Q: A single tryptophan sits on one of the helices lining this site. What protein does it belong to?

A: The N-terminal domain of a Burkholderiaceae beta-ketoacyl synthase. All structures and binding effects here are predicted by computation, and none is measured.

Q: Take these as the starting sequences.

Target: MTGETLAWARGYAIVDSCERRSMAYEQLDPEIGNGLRNADPTVWPVLDSVAALYRANRARLEPHRDHVGMIHYGSAYPKAIAQRVIADMSRNGRVSPAAFINANAGAALSICCTRFGFRGPTMNLTMPAASARTLVDVLAARWLGQGSARYLILVAADFEAAADIRVTGTLIRRLDLG

Binder: MRKFLTVYPDEDFDVSTEENREKLLDEIFDALDKGLFEKIDSKEIPDLPPNKKVYEKKLKNAYLVLIVKEDD

The two are predicted to dock like this:
């Protein structure tokens, strides 16, 4: 396990990492979480992890936001908000545009990039994190090697139990600094 | 402008093998290089914000959705 991780790490350097679990909306910094009370609960720990990485690395990331990308993967995506959308249709006969957009599997990624001004390449992979690992590593190495991204934030989000989500955020860069 | 790509592997495509993951990645990069996405008519997406456009591409082993968000 560790040896395989090190072999893939040759294509990029890990700058920082953090872990988050399922959390209540009220645990989000209000500045980061503004307007997201009705977002899927999987969004909150993803957003919190990316905020932590950005704040800890602001000097490194802020000048390069046009080349900060993200890869979001794993089994945890906003299923609960899809049920809320259905309930709104039943009760009100319509769905708000924000709720519809936030019901897609890419909502957490889109929110993060918008909030932090990241304009680098992005991808959401709707598969368990272990299954996506090789794709994520190859894609990350390609984007960093091509210069499409100066930095990438990799976000793995999986269910460990029915309502228990583990989110691992990892900030990476090209192994040889450009 | 921001681009958000989501990859939905086909139900019967076994993503647990390295060979199939490499095959899928090749398909994704080929689609990105060729830019062969087709726009989904906004009428088919209820309440789509006017600064977002949605595109799709069906690959051999996956379905791709690309959301392009304009700066406003």
């Amino acid at each position: 396990m560790t040896g395989e991780t090190l072999a893939w790490a040759r294509g990029y350097a890990i700058v920082d990492s953090c872990e988050r679990r399922s959390m209540a909306y009220e645990q989000l910094d209000p500045e980061i979480g503004n307007g997201l009370r009705n977002a899927d609960p999987t969004v909150w720990p993803v957003l919190d992890s990316v905020a932590a990485l950005y704040r800890a690395n602001r000097a490194r990331l802020e000048p390069h936001r046009d080349h900060v990308g993200m890869i979001h993967y794993g089994s945890a995506y906003p299923k609960a908000i899809a049920q809320r959308v259905i309930a709104d249709m039943s009760r009100n006969g319509r769905v708000s545009p924000a709720a519809f957009i936030n019901a897609n599997a890419g909502a957490a990624l889109s929110i993060c990039c918008t909030r932090f001004g990241f304009r680098g390449p992005t991808m959401n992979l709707t598969m368990p994190a272990a299954s996506a690992r090789t794709l994520v590593d190859v894609l990350a190495a390609r984007w960093l090697g091509q210069g499409s991204a100066r930095y990438l934030i990799l976000v793995a989000a999986d269910f460990e139990a029915a309502a228990d989500i583990r989110v691992t955020g990892t900030l990476i860069r090209r192994l040889d600094l450009g | 402008m921001r681009k958000f790509l989501t990859v939905y592997p086909d139900e019967d495509f076994d993503v647990s093998t390295e060979e199939n993951r490499e095959k899928l990645l090749d398909e994704i990069f080929d689609a990105l290089d060729k830019g062969l996405f087709e726009k989904i008519d906004s009428k088919e997406i209820p309440d789509l914000p006017p600064n977002k456009k949605v595109y799709e591409k069906k690959l051999k082993n996956a379905y791709l959705v690309l959301i392009v968000k304009e700066d406003d």

How do they meet?

A: The binder's first strand pairs with the target strand running from T122 to T126, and its first helix lies against target L135, V138 and L139, near that tryptophan, W143. Each mutant is compared with the template, the best binder so far.

Q: What do K3R, V7Q, D47N and L48R do?

A: The mutant is expected to be a much weaker binder. On the first strand, V7 lies against target M123 and L125; glutamine keeps only L125 and loses part of the backbone pairing with T126. A polar side chain probably suits this greasy spot badly, though the other swaps may contribute.

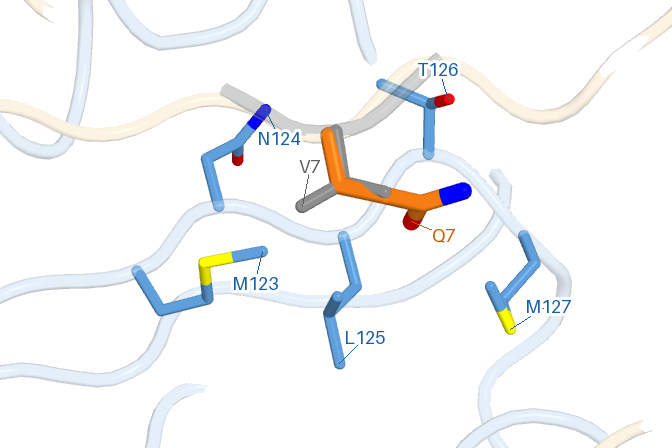
V7Q beside target M123, L125 and T126, with the old side chain gray, the new one orange and target residues blue. Dashes in these pictures mark polar contacts in a single prediction; some don't hold up in repeat predictions, and the text doesn't count them.

Q: What about E11F, T17K, S42P and Y55F?

A: This is a better predicted binder, and it becomes the template. Loop residue E11 has no lasting partner, whereas phenylalanine reaches target I86, and binder L24 picks up target L135. Added hydrophobic contact may help, but no swap is isolated, and the other three stay off the target.

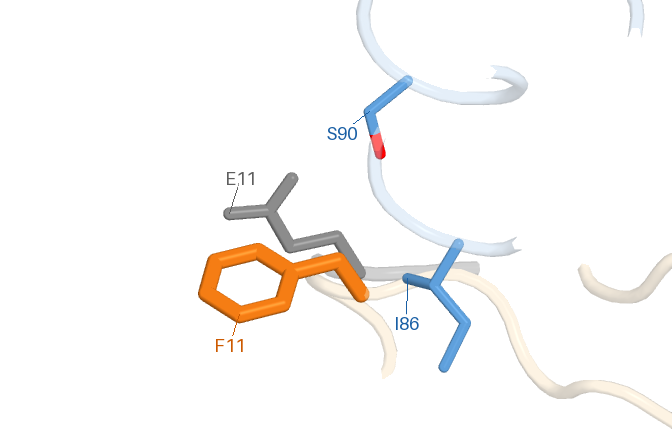
E11F near target I86 and S90.

Q: And F4S, Y8H, L24I and K69N?

A: They score far below the template, and the complex cannot be modelled with confidence. In the template, strand residue F4 covers target S110, C113 and T122, while Y8 meets target A82, V85, A105 and T126. Shrinking both rings plausibly removes support, although the contacts of binder L24 and K69 are also at stake.

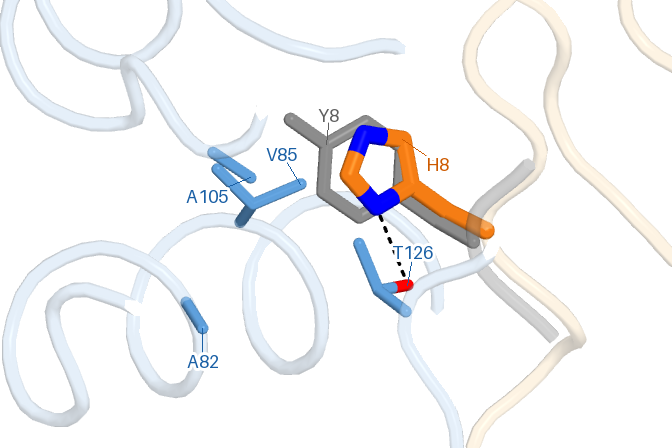
Y8H with target A82, V85, A105 and T126.

Q: How do F11Q, F29Y, I45V and E56A fare?

A: The mutant is predicted to bind more weakly. On the helix, Y29 keeps target L139 and R142 but loses V138, and on the second strand alanine gives up E56's salt bridge to target R94. Either loss could matter; Q11 and V45 keep their predecessors' partners.

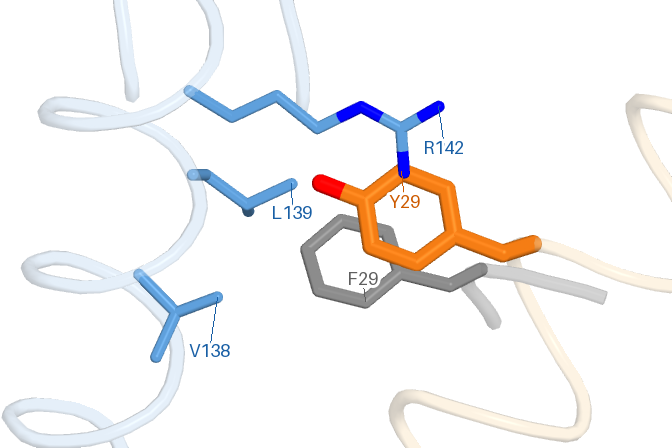
F29Y beside target V138, L139 and R142.

Q: What happens with R2N, F4L, L48I and V54I?

A: The combination is predicted to be strongly deleterious. N2 loses arginine's hydrogen bonds to the backbone of target C113 and F118. L4 shifts from the ring's place on target S110, C113 and T122 toward G106 and L109. The start of the strand seems less well seated, though the blame cannot be divided.

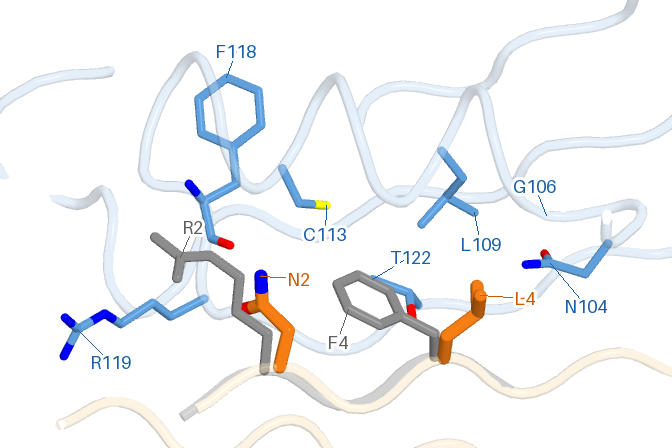
F4L and R2N with target G106, L109, C113, F118 and R119.

Q: What does P9I do alone?

A: It makes a far poorer predicted binder. At the end of the first strand, isoleucine still touches target M127 and even adds a backbone hydrogen bond to T126, while binder L24 loses target L135. The contacts hardly explain so large a drop; proline's rigidity may shape the following loop.

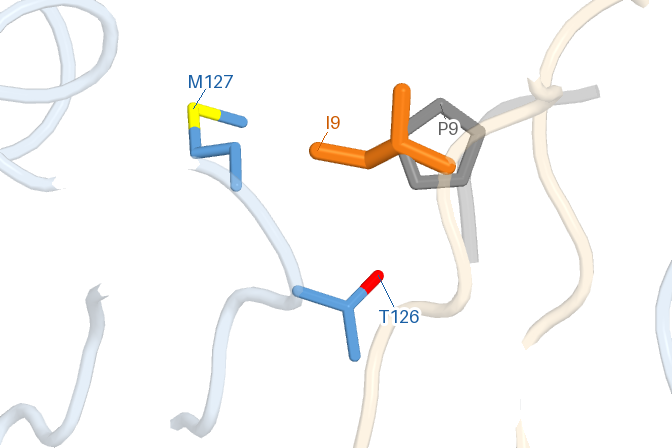
P9I beside target T126 and M127.

Q: And R21S?

A: It is predicted to bind more tightly and is carried forward. On the helix, arginine lies against target S131 and L135; serine keeps L135 and hydrogen-bonds to its backbone. Binder S16 now reaches target T134, and binder E22 reaches V138 and R142, suggesting that a small residue lets the helices settle together.

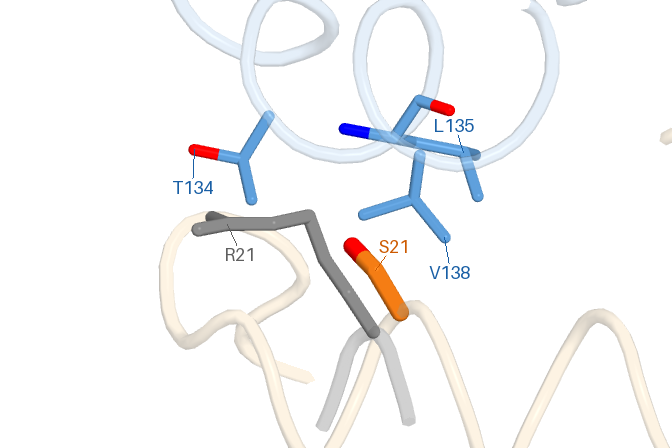
R21S with target T134, L135 and V138.

Q: What about Y8F, K17T, D47E and K69E?

A: They are predicted to be neutral, so the template stays. F8 keeps tyrosine's contacts with target F100 and T126 and adds V85, so the hydroxyl looks dispensable. On the third strand, E69 gains a hydrogen bond to target S110 without evident benefit.

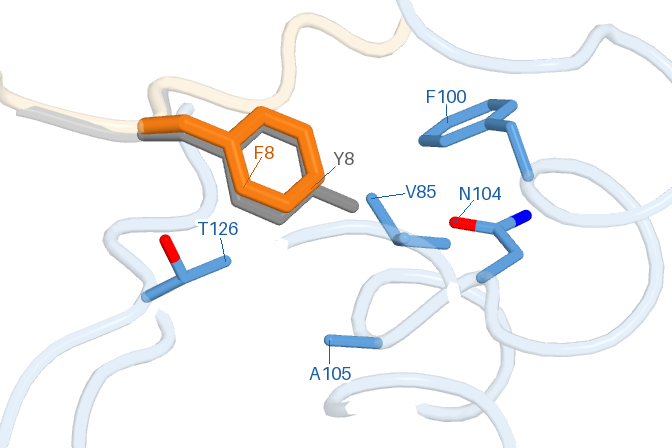
Y8F among target V85, F100 and T126.

Q: Does D47G change anything?

A: It scores level with the template. Neither aspartate nor glycine holds on to the target from this loop position.

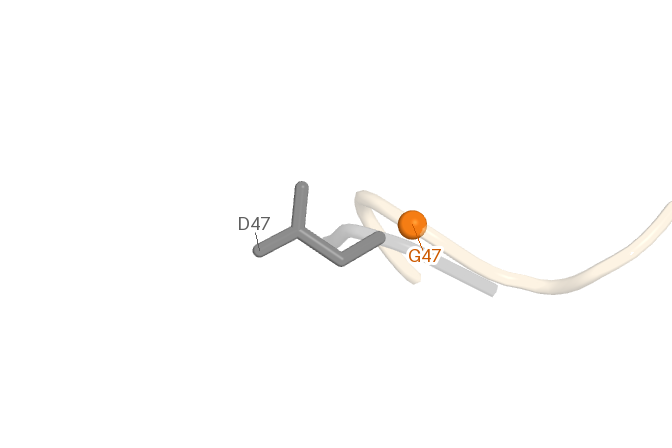
D47G, with no target residue close enough to be drawn.

Q: What does F29L do?

A: The mutant is expected to be a weaker binder. The helix's phenylalanine rests against target M123, L139 and W143, whereas leucine reaches only R142. Binder S16 and S21 also lose their hydrogen bonds to the target. Since the mutant containing F29Y also falls, this hydrophobic patch seems to prefer a large, fully nonpolar ring.

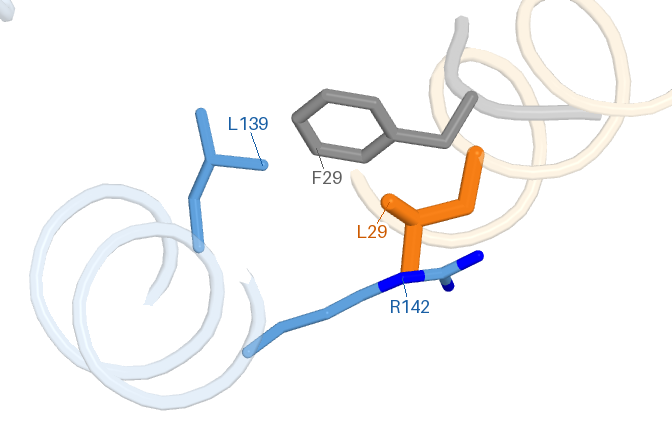
F29L near target L139 and R142.

Q: And T6H?

A: Predicted binding is about unchanged. On the first strand, threonine hydrogen-bonds to target N104 and touches N124. Histidine bonds to N124 instead and adds F100 and G106, but binder V7 loses a backbone bond to target T126. Gains and losses may cancel.

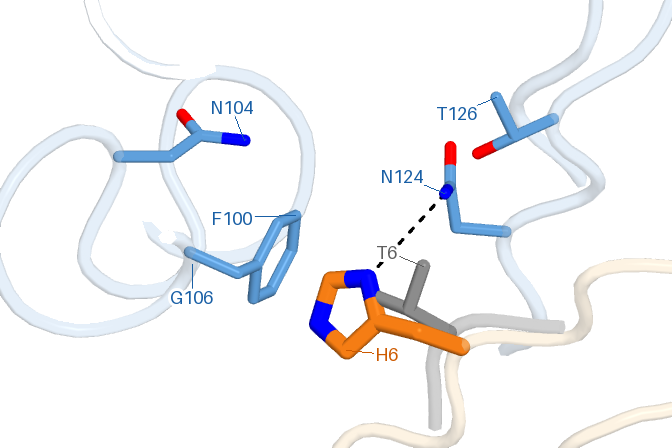
T6H with target F100, N104, G106 and N124.

Q: How does S21A compare?

A: It is predicted to be neutral. Alanine still touches target L135 but lacks serine's hydrogen bond. That suggests the earlier gain comes from removing the long, charged arginine rather than adding a hydroxyl.

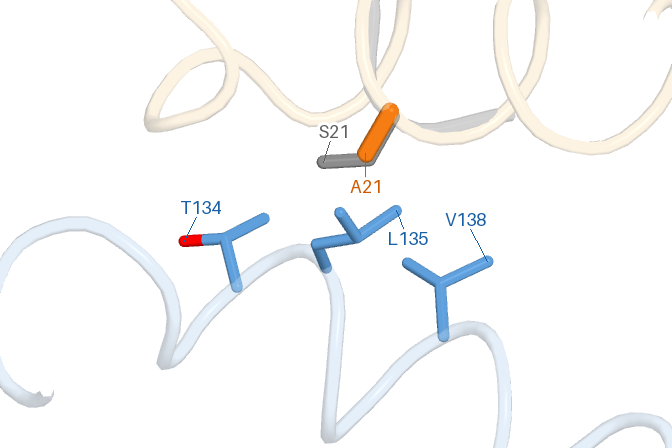
S21A beside target T134, L135 and V138.

Q: What about R2K, F4Y, E18Q and E44K?

A: The mutant scores about the same as the template. Y4 keeps a ring on target S110, though it loses C113, and K2 moves its backbone partner from target F118 to G120. Q18 trades a salt bridge with target R10 for contact with V138. Unlike the mutants with serine or leucine at position 4, this one holds up, hinting that an aromatic ring matters there.

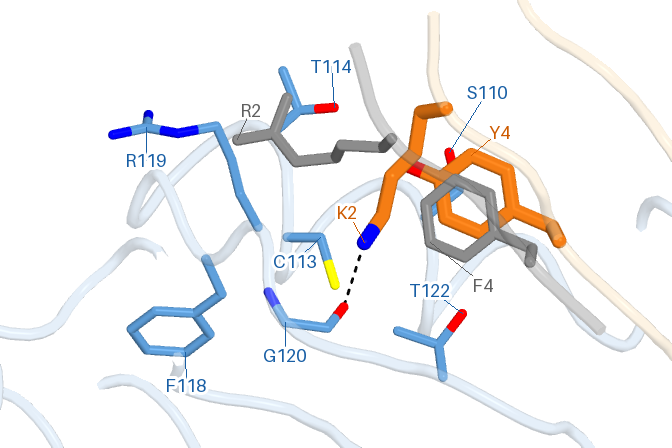
R2K and F4Y with target S110, C113, F118 and G120.

Q: What does I45V do by itself?

A: Its predicted effect is neutral. In this template the loop's isoleucine has no settled partner; valine touches target I101, apparently too little to matter.

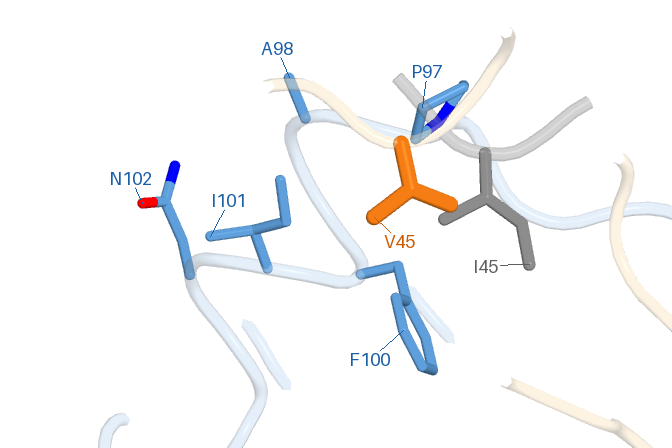
I45V near target P97, F100 and I101.

Q: And D71N?

A: It is expected to bind about as well as the template. Removing the charge from this loop breaks a salt bridge with target R119, so that pair seems to contribute little.

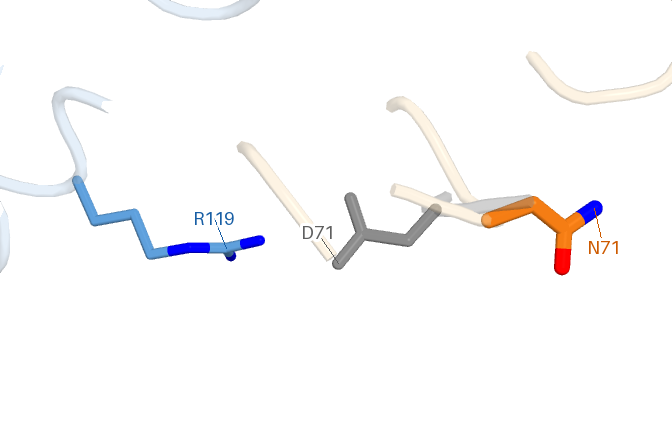
D71N beside target R119.

Q: How does R2F fare?

A: It scores on a par with the template. Phenylalanine gives up the hydrogen bond to the backbone of target F118, but lies against C113, T114 and R119 and removes a positive charge near R119. Position 2 appears to accept quite different chemistries.

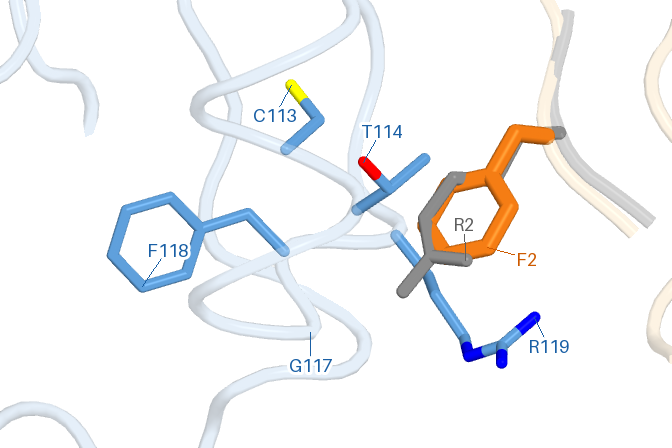
R2F against target C113, T114 and R119.

Q: What happens with R2Q, L5T, E22W and L25F?

A: The mutant is predicted to bind far more weakly. On the helix, W22 loses glutamate's salt bridge and backbone hydrogen bond to target R142. L25 nestles among target M123, L135, V138, L139 and R142, but F25 retains only L135 and V138. Two bulky rings may prise the helices apart, although T5 also puts a polar group against target M123.

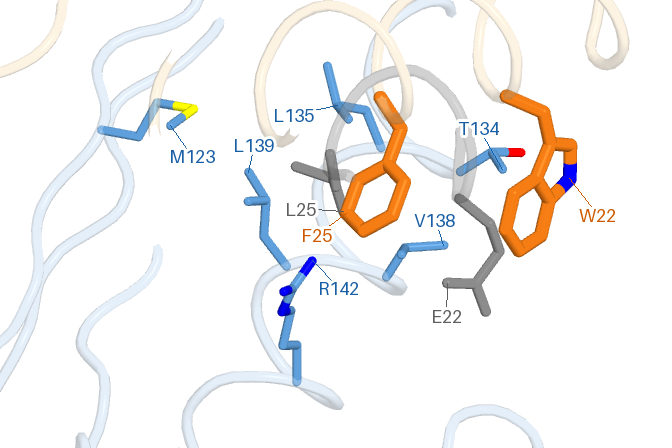
L25F and E22W with target M123, L135, V138, L139 and R142.

Q: And L5V, E27D, I45V and D71E?

A: This mutant is expected to be a stronger binder and becomes the template. V5 keeps leucine's contact with target M123 and its backbone pairing with N124, E71 keeps the bridge to target R119, and D27 has no target partner. V45 meets target I101, and binder I28 gains M123. Valine's preference for strands might help, but the contacts single out no cause, and I45V alone is neutral.

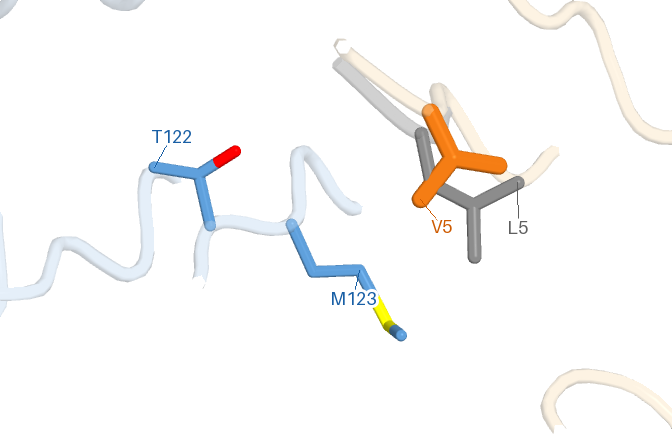
L5V beside target T122 and M123.

Q: Which design is best overall?

A: That last mutant, a far better predicted binder than the start, with a confidently modelled interface. It carries L5V, E11F, T17K, R21S, E27D, S42P, I45V, Y55F and D71E.

Final binder: MRKFVTVYPDFDFDVSKEENSEKLLDDIFDALDKGLFEKIDPKEVPDLPPNKKVFEKKLKNAYLVLIVKEED

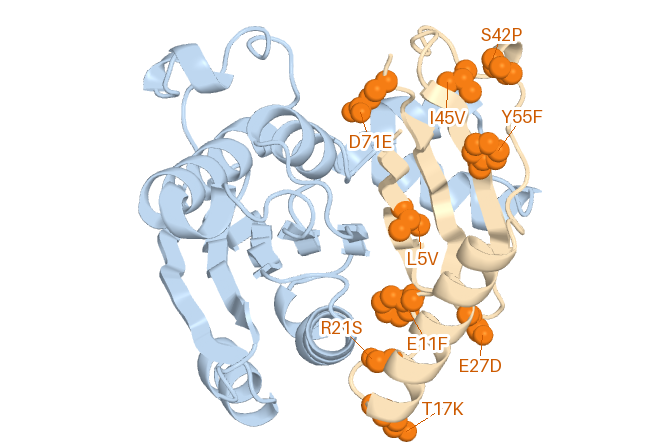
The whole final complex, with the target pale blue, the binder pale orange and side chains that differ from the start as orange spheres.

Q: What does this target want from a binder?

A: The predictions favor a strand paired with target N124 and T126, with nonpolar residues such as valine at binder positions 5 and 7 against target M123 and L125. They also favor proline at 9 and, judging from combined swaps, aromatic rings at 4 and 8.

On the binder's helix, they favor serine or alanine at 21 beside target L135, and phenylalanine at 29 against target M123, L139 and W143. Leucine at 25 and glutamate at 22, the partner of target R142, look worth keeping, though neither is changed alone. Binder positions 2, 6, 45, 47 and 71 tolerate some variation.

The predictions argue against arginine at 21, isoleucine at 9 and leucine at 29. Less certainly, they disfavor smaller side chains at 4, polar ones at 5 and 7, and bulky rings at 22 and 25.